# Substitutions in a minibinder against BnaC08g15010D

Our target is the rosid protein BnaC08g15010D, or possibly one domain of it.

Target sequence: MTRVALLLFSSIFSVSDDLRRGSMERSKSFFKALHELKNLRPQLYSAADYCEKSYLHSEQKQMVLDNLKEYTVKALVNVVDHLGTVASKLTNLFDQQSSDVSTMELRASCVSQVNKTGIH

Starting binder sequence: MSEEEEKKESEEAYKKLNKIAEEIKKTKDKDAIYEKIKEFLKILAKLIENYISVVEKSGNPEKLKEAAELHKKQIKELIILLEFLEILEK

Predicted starting complex, target first:
Amino acid sequence: MTRVALLLFSSIFSVSDDLRRGSMERSKSFFKALHELKNLRPQLYSAADYCEKSYLHSEQKQMVLDNLKEYTVKALVNVVDHLGTVASKLTNLFDQQSSDVSTMELRASCVSQVNKTGIH
Amino acid sequence: MSEEEEKKESEEAYKKLNKIAEEIKKTKDKDAIYEKIKEFLKILAKLIENYISVVEKSGNPEKLKEAAELHKKQIKELIILLEFLEILEK
């Protein structure tokens, strides 16, 4: 997967060295975020195991349940954050391509406006 | 596994998470609640596995873009679930 995704990114690179360097940095950031998401999987399975051990061995089962509910909310926040980071990094790869085109269109628009006003 | 089958699995996982959240709200049995919390955490791990699988199986930029859009939608659904769970906590 990682090698295939990297090859795909390189195949969509612009011929510009600046655009290519920027695209590689975004690819690196995306793969780092994906690696962190992969690490979250074993943490969640371990948390489920601790949930069982914490509850079954507790003399204060209601207090443990209250703590487990709070942990579950925090775990979901953590999952949403990691998924959101990966999705954002992936979107940045596509938005940078669109942004590059939009920047060229904006520059053309600015030249047109300057000509209209008779300014340099 | 096909992209359609992975989408279907993710939808089923979201449905299970919502069902478990509703059951925790309605259930007073402490043993049942801890079992549901344990299952909830395992399903979250499965959603992550499915997300990674979709990303890893995407073979071109168009499929990666489609995967990104699908996962943004799935993230919005998780945020709604989170808001529901925070209400239960209070």
């Amino acid at each position: 997967m990682t090698r295939v995704a990297l090859l795909l990114f390189s195949s969509i690179f612009s011929v510009s060295d600046d655009l290519r360097r920027g695209s590689m940095e975004r690819s690196k950031s995306f793969f780092k975020a994906l690696h962190e998401l992969k690490n979250l999987r074993p943490q969640l399975y371990s948390a489920a195991d601790y949930c069982e051990k914490s509850y079954l061995h507790s003399e204060q089962k209601q207090m443990v349940l209250d703590n487990l509910k709070e942990y579950t909310v925090k775990a979901l926040v953590n999952v949403v954050d990691h998924l959101g980071t990966v999705a954002s990094k992936l979107t940045n790869l596509f938005d940078q391509q669109s942004s590059d085109v939009s920047t060229m269109e904006l520059r053309a628009s600015c030249v047109s406006q300057v000509n209209k006003t008779g300014i340099h | 596994m096909s992209e359609e089958e992975e989408k279907k699995e993710s939808e089923e996982a979201y449905k299970k998470l919502n069902k478990i959240a509703e059951e925790i709200k309605k259930t007073k049995d402490k043993d049942a609640i801890y079992e549901k919390i344990k299952e909830f955490l395992k399903i979250l791990a499965k959603l992550i596995e499915n997300y990674i699988s979709v990303v890893e199986k995407s073979g071109n930029p168009e499929k990666l873009k489609e995967a990104a859009e699908l996962h943004k939608k799935q993230i919005k659904e998780l945020i709604i679930l989170l808001e529901f769970l925070e209400i239960l906590e209070k």

All structures here are models, and the effects on binding are estimates drawn from them, untested by experiment.

## Trial 1: I37G and E49H

We begin with I37G and E49H in the binder's second helix. The pair comes out far behind in the prediction against the reference, our running best, which for now is the starting design. Ile37 rests against target Leu68 and Lys69, whereas glycine only grazes Leu68. Binder His49 trades glutamate's hydrogen bond to target Tyr45 for one to Arg41. Lost packing, glycine's poor helix propensity or the altered bond could each contribute.

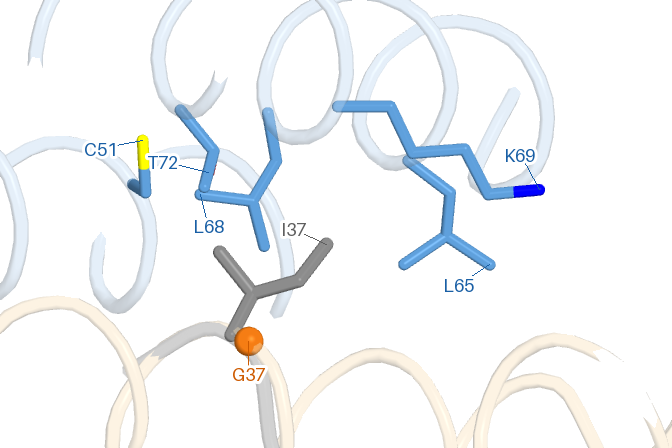
I37G, with the old residue gray, the new one orange, and target Cys51, Leu65, Leu68, Lys69 and Thr72 blue. Only one of the repeated predictions is pictured each time, with dashes for its possible hydrogen bonds; the text goes by what most predictions agree on, which may be fewer bonds.

## Trial 2: I37Y and L85W

Now take I37Y together with L85W, in the third helix. The prediction is essentially unchanged, so we keep the reference. Tyr37 retains target Leu68 and Lys69 and adds Thr72, while Trp85, like the leucine before it, merely skims the target. There seems to be room for these rings, but no evident reward.

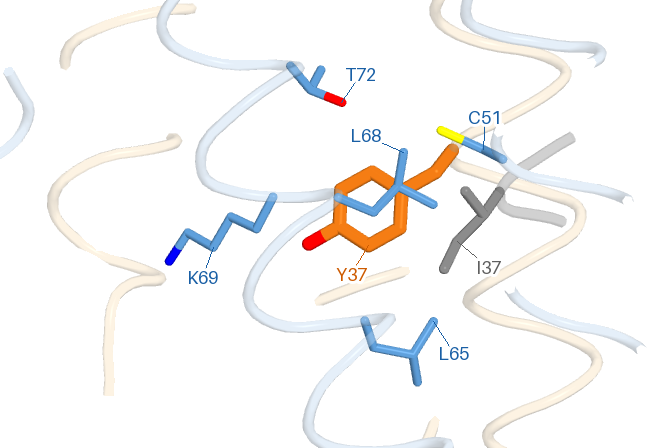
I37Y beside target Cys51, Leu65, Leu68, Lys69 and Thr72.

## Trial 3: A68L

A68L, in the third helix, is favored by the calculation. The binder's small alanine reaches only target Leu90; leucine also meets Ala87 and Thr91. Elsewhere, binder Leu44 gains target Leu44 and Val79, although binder Tyr51 loses its hydrogen bond to the backbone of target Ala87. The longer nonpolar side chain probably fills space that alanine leaves open. We carry A68L forward in the reference.

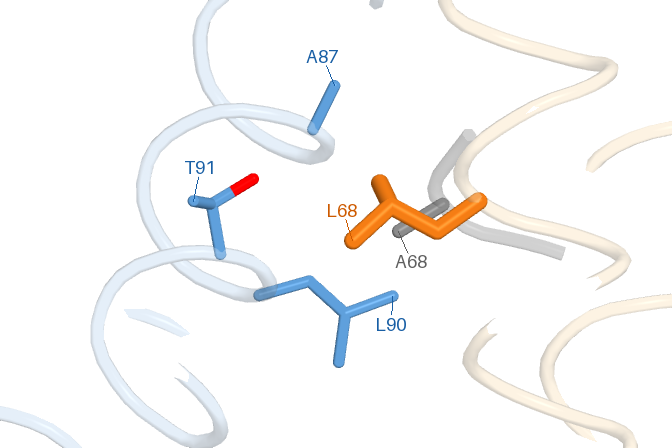
A68L with target Ala87, Leu90 and Thr91.

## Trial 4: F40Y

F40Y adds just a hydroxyl in the second helix, and the calculation strongly disfavors it. Phe40 lies against target Thr72, but the variant cannot be placed reliably on the target, so we have no new contacts to read. Perhaps the hydroxyl crowds the site, or would be buried without a partner.

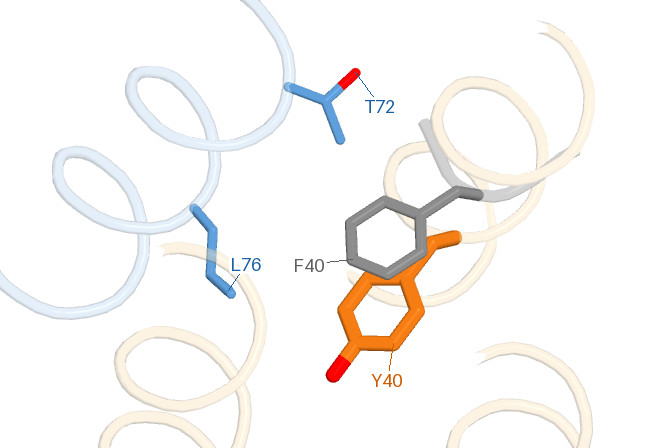
F40Y, laid onto the reference pose, with target Thr72 and Leu76.

## Trial 5: D31E

With D31E, early in the second helix, the design falls far behind in the prediction. Asp31 hydrogen-bonds to target Tyr55 through both backbone and side chain. Glutamate keeps the charge and adds only a methylene, yet no dependable arrangement of the complex emerges. The contacts leave so large a penalty unexplained.

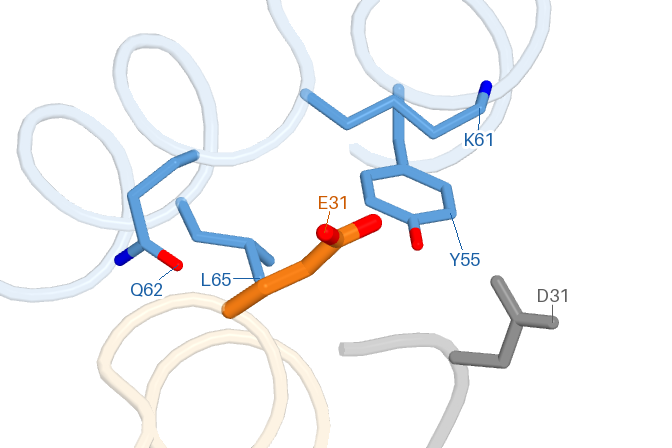
D31E, overlaid on the reference pose, with target Tyr55, Lys61, Gln62 and Leu65.

## Trial 6: L41F and I87E

Next we pair L41F with I87E, and the design comes out ahead in the prediction. In the second helix, Phe41 keeps leucine's contacts with target Ala47, Ala48 and Tyr71 and extends to Thr72 and Ala75. Those small alanines plausibly leave room for a broad ring. Binder position 87, in the third helix, has no lasting target contact before or after. The contacts point toward Phe41, but we cannot separate the substitutions, and both enter the reference.

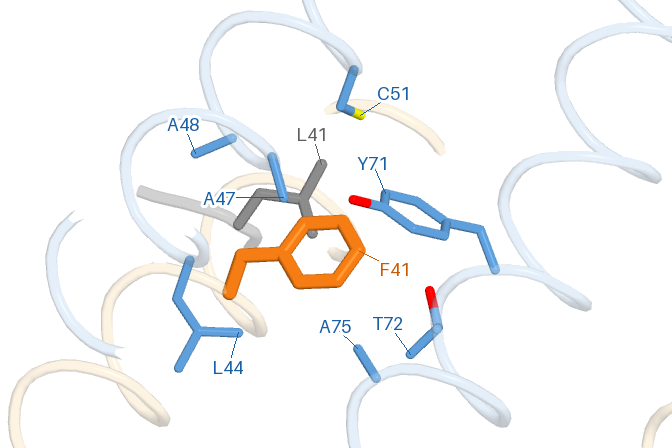
L41F among target Leu44, Ala47, Ala48, Cys51, Tyr71, Thr72 and Ala75.

## Trial 7: L82I

L82I, in the third helix, finishes level with the reference in the prediction. Isoleucine preserves the contacts with target Leu76 and Val77 and adds Val80, while target Val73 passes from binder Glu89 to Glu86. This hydrophobic patch apparently accepts either branching pattern, and Leu82 stays.

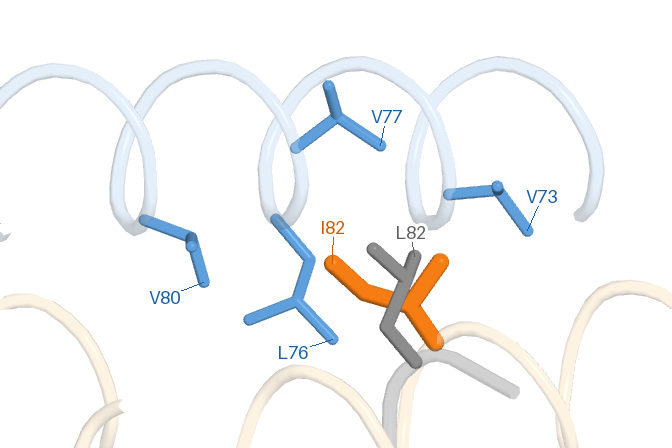
L82I facing target Val73, Leu76, Val77 and Val80.

## Trial 8: D31R and L78F

The combination of D31R and L78F is heavily disfavored by the calculation. In the reference, Asp31 bonds to target Tyr55, and Leu78, in the third helix, touches target Val80. The variant has no trustworthy placement. Charge reversal, added bulk or both might be responsible.

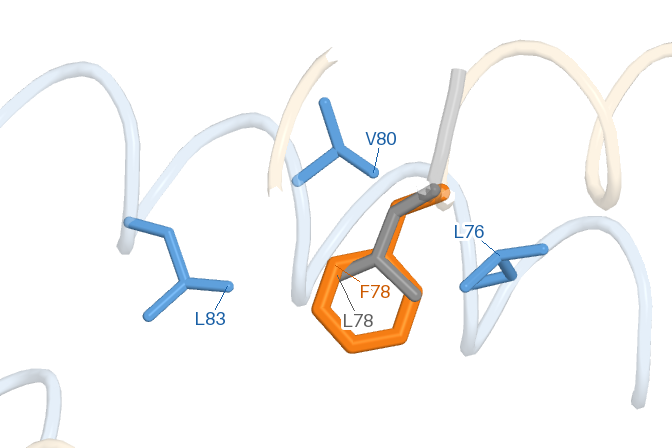
L78F, superimposed on the reference pose, with target Leu76, Val80 and Leu83.

## Trial 9: F40T

What about F40T? It comes out behind in the prediction. Where phenylalanine leans on target Thr72, threonine scarcely reaches it, and small contact shifts elsewhere do not compensate. Recalling the tyrosine in trial 4, we can infer that this position prefers a large side chain without a polar group.

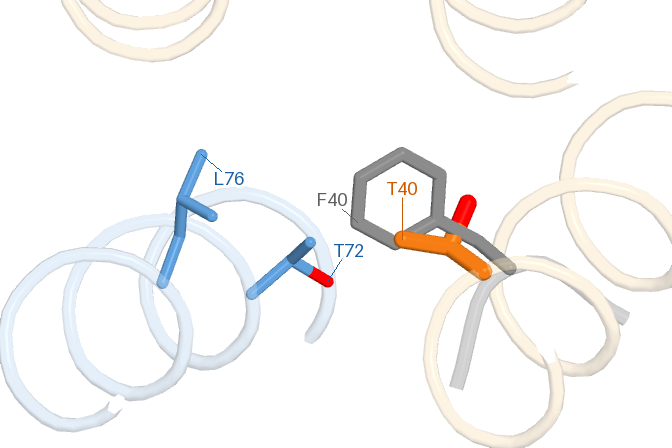
F40T near target Thr72 and Leu76.

## Trial 10: D31Y and K42Q

D31Y and K42Q, both in the second helix, leave the prediction about the same, and neither is kept. Tyr31 retains the backbone hydrogen bond to target Tyr55, but the side-chain bond disappears, as does the backbone bond from binder Lys30. Gln42 keeps target Ala48 and releases Tyr45. So aspartate seems dispensable, at least in this pairing, and losing its side-chain bond is unlikely to explain trials 5 and 8 by itself.

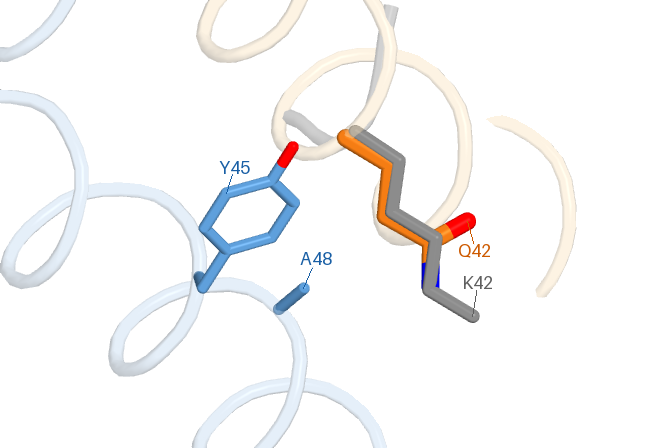
K42Q alongside target Tyr45 and Ala48.

## Trial 11: L44I

The calculation disfavors L44I, in the middle of the second helix. Binder Leu44 spans target Leu44, Leu76 and Val79; isoleucine loses Leu76. Moving the branch closer to the backbone probably spoils the fit. Notice that the same exchange is neutral at binder position 82, so its effect depends on the surroundings.

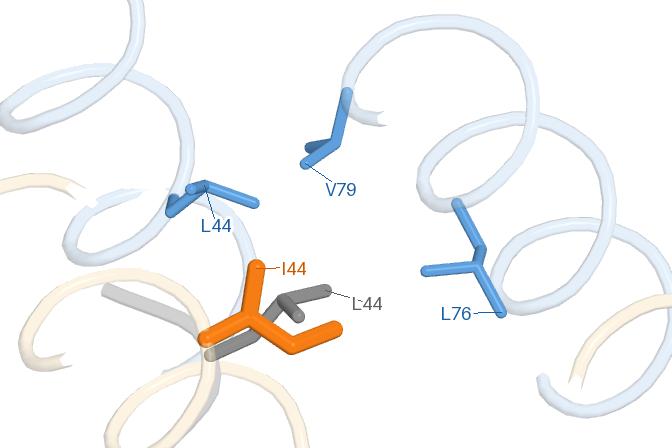
Binder L44I with target Leu44, Leu76 and Val79.

## Trial 12: E49L

E49L puts the design far behind in the prediction. Glu49 lies along target Arg41 and hydrogen-bonds to Tyr45. The variant sits differently on the target, with Leu49 against target Val80 and Ser109. Leucine's side chain offers neither a hydrogen bond nor a charge to complement arginine, so glutamate may help set the binder's orientation. The histidine in trial 1 also loses the Tyr45 bond, though I37G clouds that comparison.

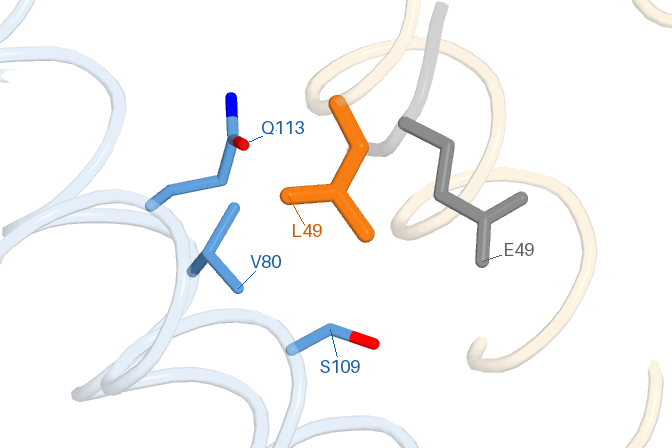
E49L, with the old binder laid onto the new pose, near target Val80, Ser109 and Gln113.

## Trial 13: Y34H

For Y34H, in the second helix, the calculation shows no real preference. Tyr34 covers target Glu52, Tyr55 and Leu56, while the smaller histidine ring keeps only Tyr55. The lost contacts appear to contribute little, and the reference stands.

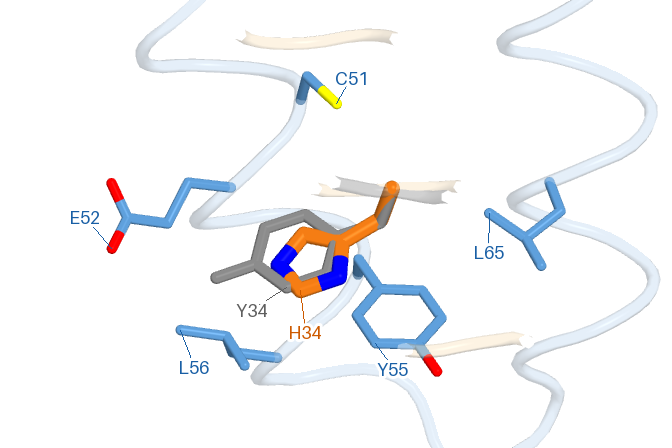
Y34H with target Cys51, Glu52, Tyr55, Leu56 and Leu65.

## Trial 14: I52V

I52V, later in that helix, roughly ties with the reference in the prediction. Valine holds on to target Leu37 and Lys38 and exchanges Arg41 for Leu34. A slightly smaller branched side chain seems to serve equally well, and we retain Ile52.

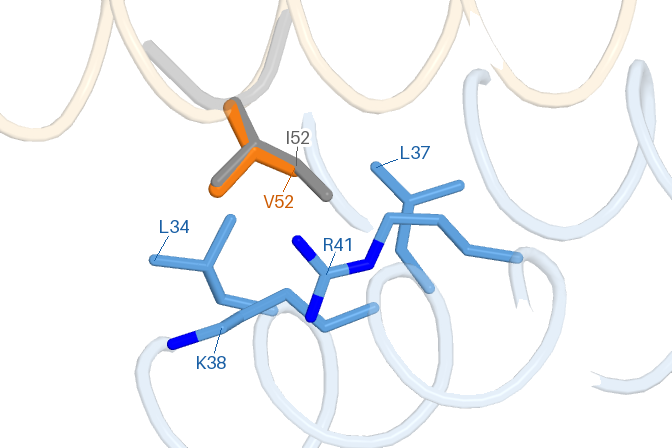
I52V beside target Leu34, Leu37, Lys38 and Arg41.

## Trial 15: L78Q and L85I

Together, L78Q and L85I are strongly disfavored by the calculation. Gln78 gives up leucine's contact with target Val80 and finds no stable replacement, while Ile85 settles against target Val73. Farther along the interface, binder Leu68 loses target Thr91 and Phe94. A polar amide facing a hydrophobic surface is a plausible cause, although neither substitution is tested alone.

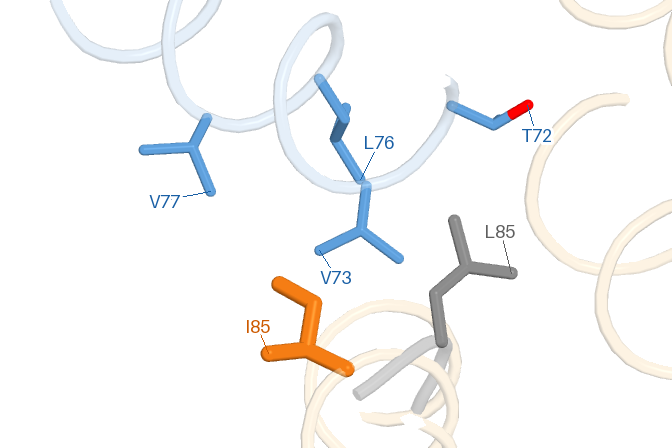
L85I near target Thr72, Val73, Leu76 and Val77.

## Trial 16: Y34A

Y34A removes the ring altogether, and the prediction hardly moves. Alanine still touches target Tyr55 but no longer reaches Glu52 or Leu56. We keep Tyr34, although its ring appears to matter much less than its contacts would suggest.

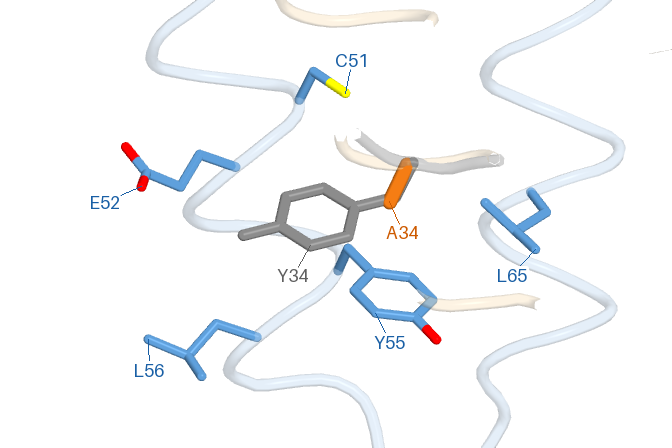
Y34A facing target Cys51, Glu52, Tyr55, Leu56 and Leu65.

## Trial 17: Y34M

Y34M is neither favored nor disfavored by the calculation, so the reference holds. Flexible methionine reaches target Glu52 and Tyr55 but misses Leu56, and binder Glu35 comes close to the like-charged target Glu52 without an evident net cost. Taken with histidine and alanine, this suggests a permissive position.

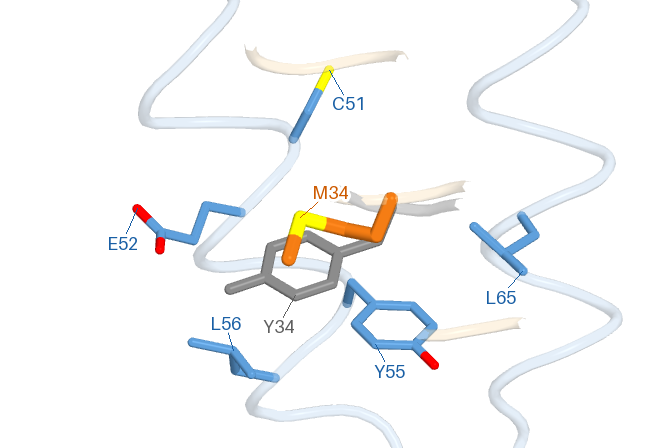
Y34M among target Cys51, Glu52, Tyr55, Leu56 and Leu65.

## Trial 18: L64V and L85I

L64V with L85I, both in the third helix, comes out about even in the prediction and is not adopted. Leu64 contacts target Leu90 and Phe94; valine shifts to Ala87 and Leu90. Ile85 makes no persistent target contact. Its being tolerated here strengthens, without proving, our suspicion of Gln78 in trial 15.

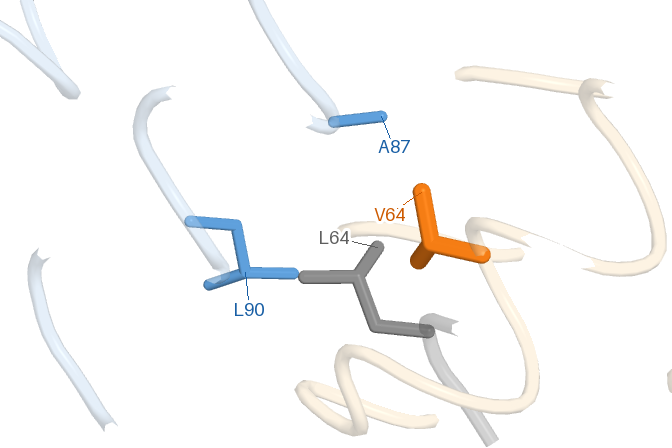
L64V, with the old binder laid onto the new pose, beside target Ala87 and Leu90.

## The resulting design

The best design is that of trial 6, carrying L41F, A68L and I87E. It comes out far ahead of the start in the prediction, with a confidently modeled interface.

Final binder sequence: MSEEEEKKESEEAYKKLNKIAEEIKKTKDKDAIYEKIKEFFKILAKLIENYISVVEKSGNPEKLKEALELHKKQIKELIILLEFLEELEK

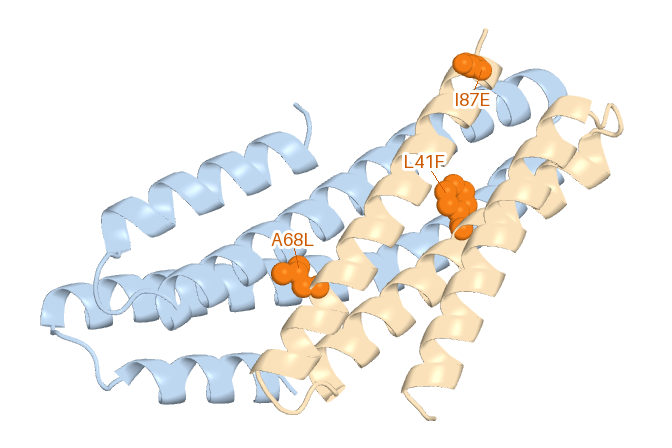
The whole final complex, with the target pale blue, the binder pale orange, and binder Phe41, Leu68 and Glu87 as orange spheres.

So what does this target want? The predictions favor well-fitted nonpolar side chains along the binder's second and third helices. The clearest cases are Phe40 against target Thr72, Leu44 reaching target Leu76, and Leu68 beside target Ala87, Leu90 and Thr91. Phe41 in the alanine-lined patch, accompanied by Glu87, and Leu78 against target Val80 also look favorable, though that evidence comes from paired substitutions. Among polar residues, the predictions favor keeping Glu49 at target Arg41 and Tyr45. Asp31 is a safe choice at target Tyr55, although tyrosine is tolerated alongside K42Q.

The calculation allows latitude at binder position 34, and conservative swaps at 52 and 82. It argues against tyrosine or threonine at 40, isoleucine at 44, leucine at 49 and glutamate at 31. On the weaker evidence of pairs, it also argues against glycine at 37, histidine at 49, arginine at 31, and glutamine or phenylalanine at 78.